The target is a CSD domain-containing protein: MTGTVKFFNESKGYGFITNDETGSDIFVHATALNGVELKEGDKVEYEEEEGRKGMVAAQVQVVD

The starting antibody Fv, numbered sequentially along each chain, is: VH: EVQLVESGGGLVQPDGSLRLSCAVSGYSVTSYNPNNWIRQTPGKGLEWVASVGYKGATDYNPSVKGRITISRDGSKNTFYLQMNSLRAEDTAVYYCAKLNITDFIEDFDVWGQGTLVTVSS VL: DIQLTQSPSSLSASVGDRVTITCRASKSLIFFGSNALNWYQQKPGRAPKLLIYAASSLESGVPSRFSGSGSGTHFTLTISSLQPEDFATYYCQQGLGDPLTFGQGTKVEIK

All structures and binding outcomes here are predictions from modeled complexes, not measurements.

Q: VH F104, in CDR-H3, rests against target F16 and F27. Up, down, or flat: predicted binding after VH F104G?

A: Up, and this becomes the parent. Glycine only grazes the aromatic patch, but VH I101 trades target H29 for F27, and VH T102 hydrogen-bonds to target R52. Removing the ring may let the loop settle better.

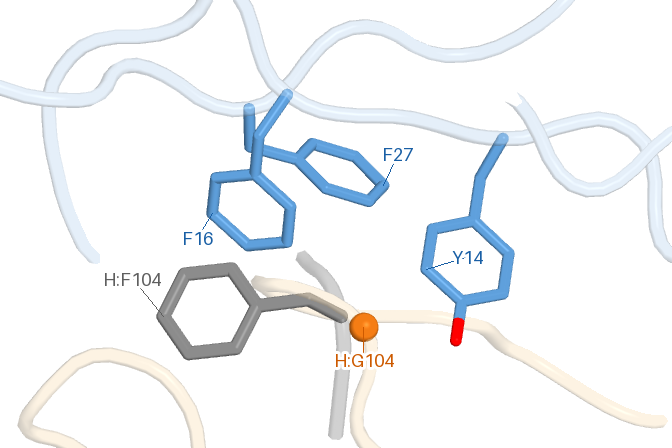
VH F104G, with the old side chain gray, the new residue orange, and target Y14, F16 and F27 blue. Only one of the repeated predictions is pictured each time, with dashes for its possible hydrogen bonds; the text goes by what most predictions agree on, which may be fewer bonds.

Q: VH I101 touches target K12, Y14 and F27, VH D103 skims target F16, F27 and K53, and VL G97 has no lasting contact. What happens to predicted binding with VH I101E + VH D103E + VL G97F?

A: It gets much weaker, so the parent stays. VH E103 hydrogen-bonds to the target G54 backbone, but VH E101 loses target K12, and VL F97 finds no partner. Placing a charge against aromatic rings may be costly, though this trial cannot assign blame.

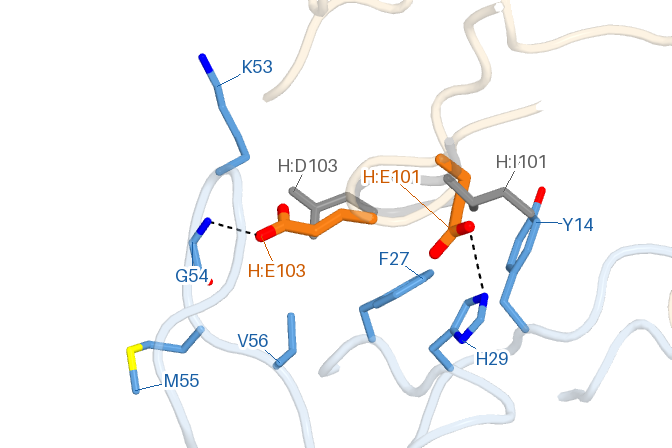
VH I101E + VH D103E near target Y14, F27, K53 and G54.

Q: Does VH D103E alone, lengthening that loosely engaged aspartate, improve predicted recognition?

A: No; recognition is about the same, and the parent stays. Glutamate reaches target F27 and K53 and bonds to the G54 backbone, apparently too little to matter here.

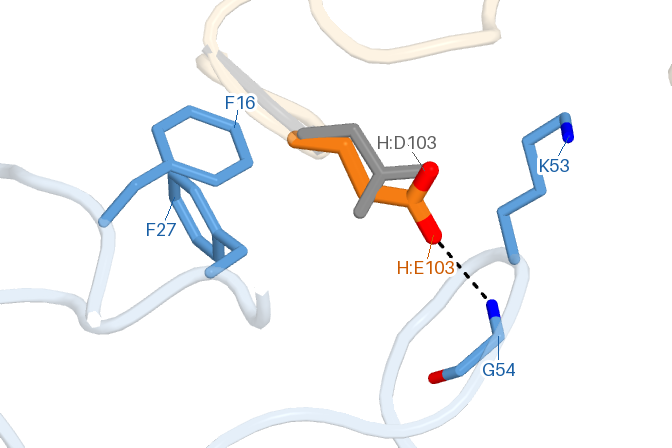
VH D103E near target F16, F27, K53 and G54.

Q: VL F32, in CDR-L1, lies against target K6, F7, F16 and D25. Is predicted binding preserved in the VL F32Y variant?

A: Yes, essentially preserved, with no change of parent. Tyrosine keeps the same neighbors, suggesting that the ring does the work.

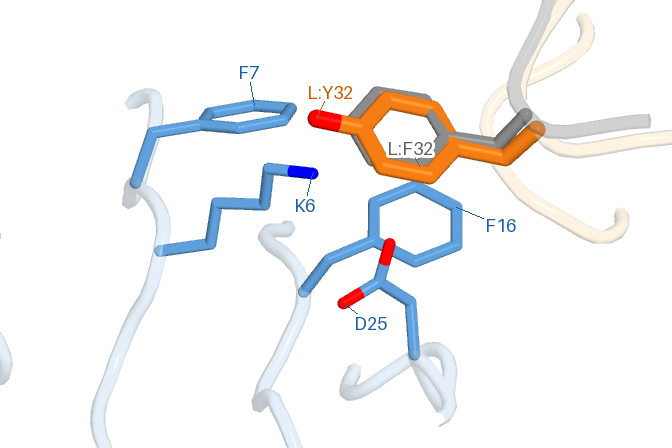
VL F32Y beside target K6, F7, F16 and D25.

Q: VH D103 and VL S57 both brush target K53, while VL L100 has no stable contact. Up, down, or flat: predicted binding after VH D103E + VL S57D + VL L100Y?

A: Up, and all three carry forward. VH E103 nestles against target F27, V56 and the G51–K53 loop, hydrogen-bonding to the backbone of R52, K53 and G54. VL D57 forms a salt bridge with target K53, and VL Y100 hydrogen-bonds to target K12. Acids plausibly suit this basic loop, but since VH D103E alone is flat, the gain probably needs one or both VL substitutions.

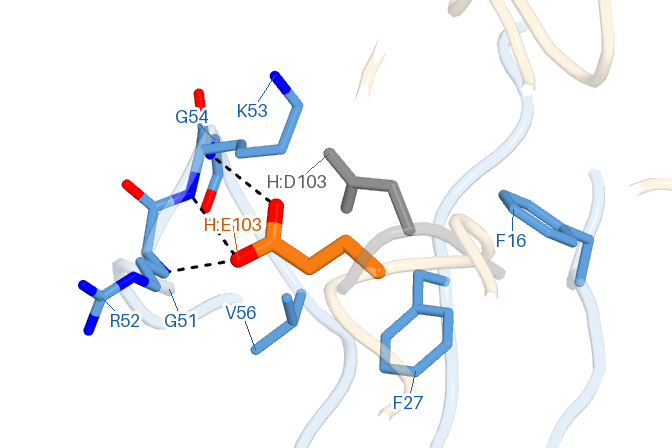
VH D103E with target F27, G51, R52, K53, G54 and V56.

Q: VH E103 now holds that loop's backbone. What happens to predicted binding if we go with VH E103R?

A: It gets weaker, so glutamate stays. Arginine touches only target K53, and the backbone bonds and VL D57 salt bridge disappear. The likely reason is that arginine cannot accept those hydrogen bonds and brings positive charge to a positive loop.

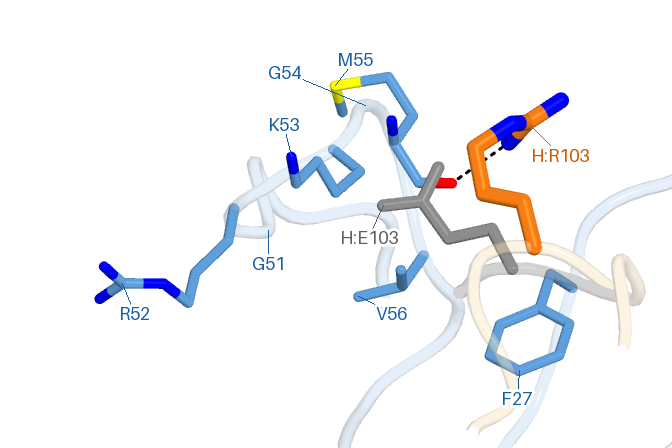
VH E103R with target F27, R52, K53 and G54.

Q: VH Y32 contacts target H29, A30 and T31, VH Y54 meets target S11, and VL F32 covers target K6, F7, F16 and D25. Does VH Y32F + VH Y54G + VL F32L improve predicted recognition?

A: No, recognition worsens, and the parent stands. VH F32 shifts to target G13 and A30, VH G54 keeps only its backbone bond to target S11, and VL L32 loses target K6 and D25. Reduced packing is a plausible cause, but no substitution is isolated.

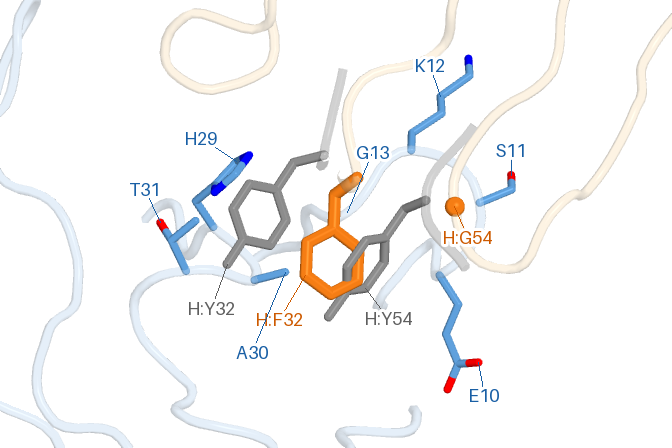
VH Y32F + VH Y54G near target S11, G13, H29, A30 and T31.

Q: Take just the tyrosine beside target H29, A30 and T31. Is predicted binding preserved with VH Y32F?

A: Yes, essentially preserved, though not carried forward. Phenylalanine keeps those contacts, so the hydroxyl seems dispensable, and the previous loss probably involves one or both of the other substitutions.

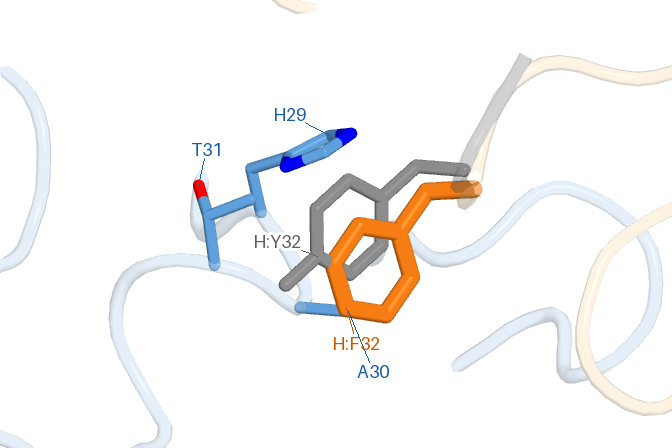
VH Y32F beside target H29, A30 and T31.

Q: VH A57, in CDR-H2, touches target S11. Up, down, or flat: predicted binding after VH A57I?

A: Up, giving a new parent. Isoleucine spans target E10 and S11, probably covering surface that alanine is too short to reach.

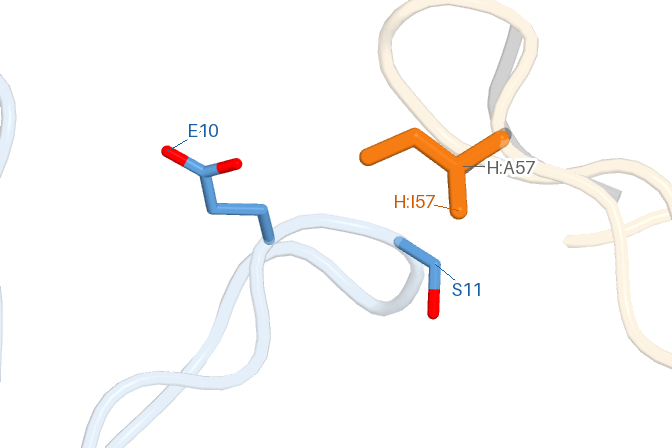
VH A57I beside target E10 and S11.

Q: VH T102 leans on target K53, VL F32 still covers the patch around target F7 and F16, and VL A36 has no persistent contact. What happens to predicted binding with VH T102I + VL F32Y + VL A36L?

A: It improves, and all three join the parent. VH I102 lies against target R52, VH I105 picks up target K53, and the VH I57 backbone bonds to target S11. VL Y32 keeps the ring's contacts, while VL L36 stays off the target. Nonpolar packing along the arginine and lysine stems may help, but the credit cannot be divided.

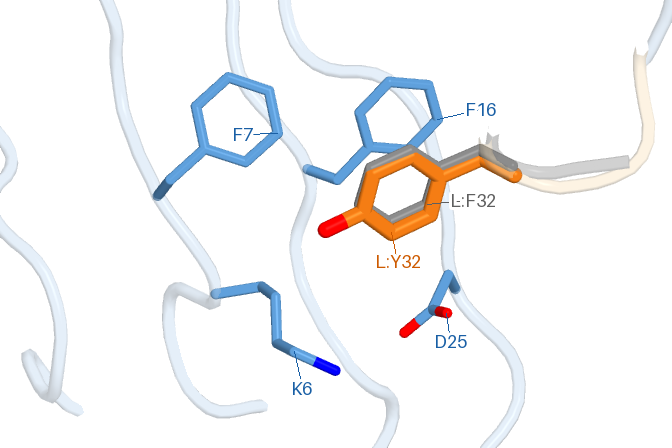
VL F32Y against target K6, F7, F16 and D25.

Q: VH I101 now sits against target K12 and Y14. Does VH I101E improve predicted recognition?

A: No, recognition worsens, and isoleucine stays. Glutamate touches target Y14 and F27, but both it and VH P34 lose target K12. Despite the nearby lysine, this site seems to prefer a hydrophobic side chain.

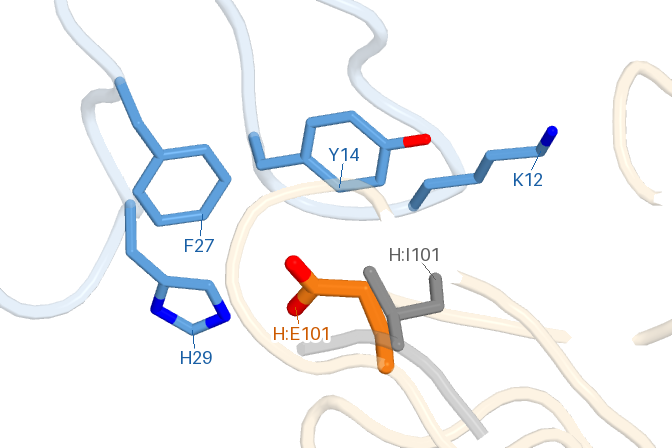
VH I101E near target K12, Y14, F27 and H29.

Q: VH I101 contacts target K12 and Y14, VH G104 grazes target Y14, F16 and F27, and VL Y32 covers target K6, F7, F16 and D25. Is predicted binding preserved with VH I101V + VH G104F + VL Y32T?

A: No, it is greatly reduced, and the parent is kept. The variant cannot be placed reliably on the target, so contacts cannot explain the loss.

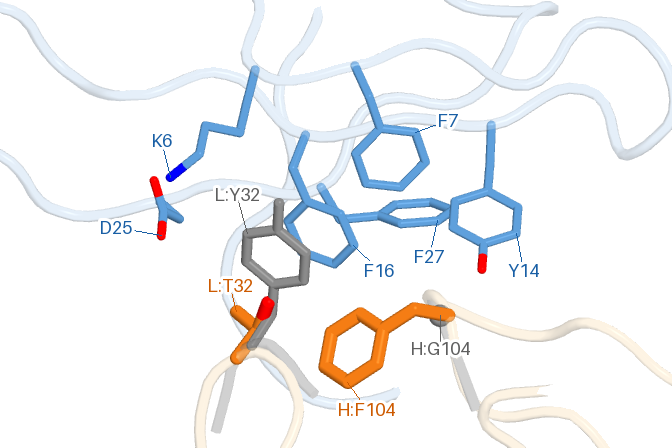
VH G104F + VL Y32T laid onto the parent's pose, with target K6, F7, Y14, F16, D25 and F27.

Q: Consider only that glycine, hovering by the target's aromatic rings. Up, down, or flat: predicted binding after VH G104F?

A: Down, so glycine stays. The restored ring meets target Y14 and F16, but VH E103 loses its packing against target G51 and R52. As in the first trial, a ring here seems to hinder its neighbors.

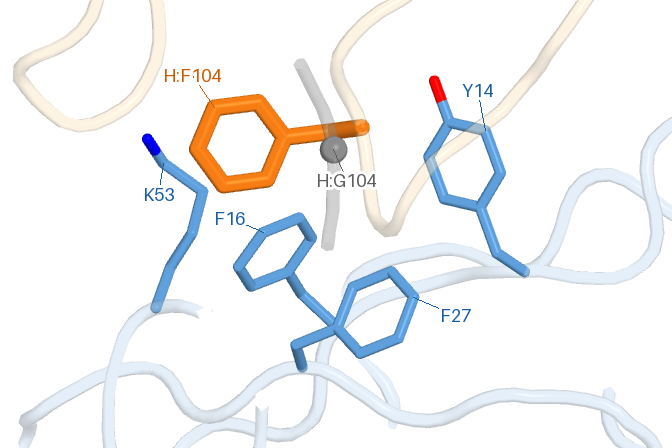
VH G104F near target Y14, F16, F27 and K53.

Q: VH L99, at the base of CDR-H3, scarcely reaches target K12. What happens to predicted binding with VH L99D?

A: It gets much weaker, and leucine stays. Aspartate makes no lasting target contact, a change too small to explain the drop. Leucine may support the loop from within.

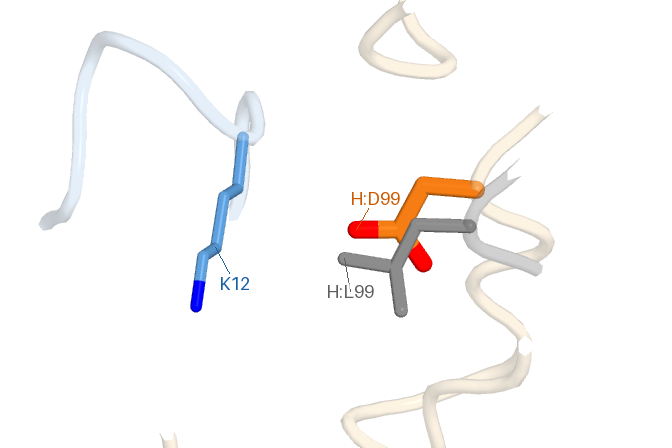
VH L99D near target K12.

Q: VH E106 lies along target K12, forms a salt bridge with it, and hydrogen-bonds to target Y14. Does VH E106D improve predicted recognition?

A: No, recognition worsens sharply, so glutamate stays. Aspartate keeps the salt bridge but loses the packing and the bond to target Y14, and CDR-H2 loosens at target S11. Reach apparently matters even when charge is conserved.

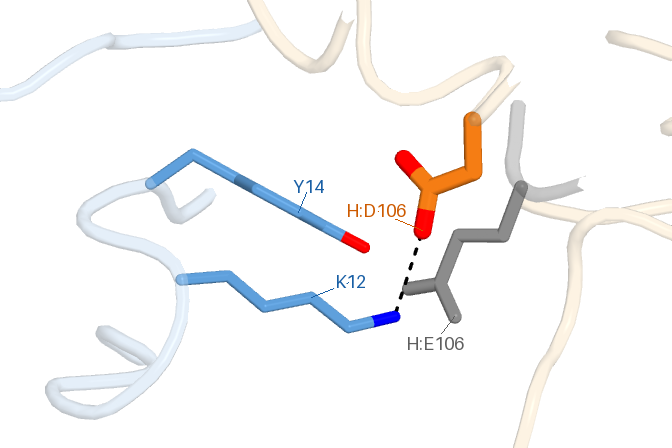
VH E106D beside target K12 and Y14.

The best design carries VH A57I + T102I + D103E + F104G and VL F32Y + A36L + S57D + L100Y. It has a confidently modeled interface and is predicted to bind far better than the start: VH: EVQLVESGGGLVQPDGSLRLSCAVSGYSVTSYNPNNWIRQTPGKGLEWVASVGYKGITDYNPSVKGRITISRDGSKNTFYLQMNSLRAEDTAVYYCAKLNIIEGIEDFDVWGQGTLVTVSS VL: DIQLTQSPSSLSASVGDRVTITCRASKSLIFYGSNLLNWYQQKPGRAPKLLIYAASDLESGVPSRFSGSGSGTHFTLTISSLQPEDFATYYCQQGLGDPYTFGQGTKVEIK

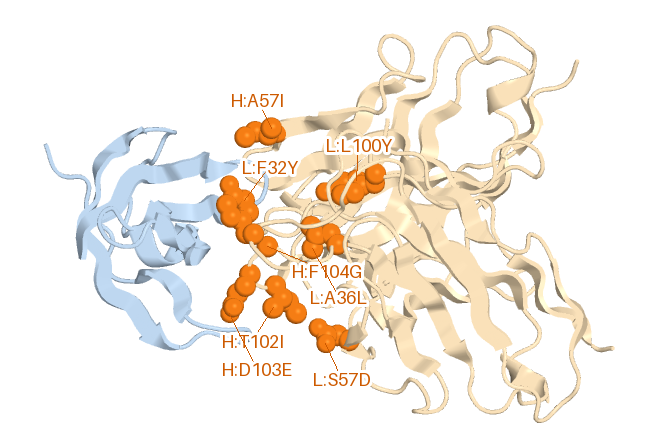
The final complex, with the target pale blue, the binder pale orange, and side chains that differ from the start as orange spheres.

What does this target want? The predictions favor long acidic side chains in CDR-H3: VH E103 for the backbone of target R52 and K53, and VH E106 for target K12 and Y14. They favor hydrophobic residues at VH 57, 99 and 101, and glycine over phenylalanine at VH 104. Either phenylalanine or tyrosine serves at VH 32, by target H29 and A30, and at VL 32, over target F7 and F16. VH I102 against target R52 and VL Y100 bonded to target K12 also belong to the favored interface, though neither is tested alone. The predictions argue against positive charge at VH 103, acids at VH 99 or 101, a shorter acid at VH 106, and removing the rings at VH 54 and VL 32 together.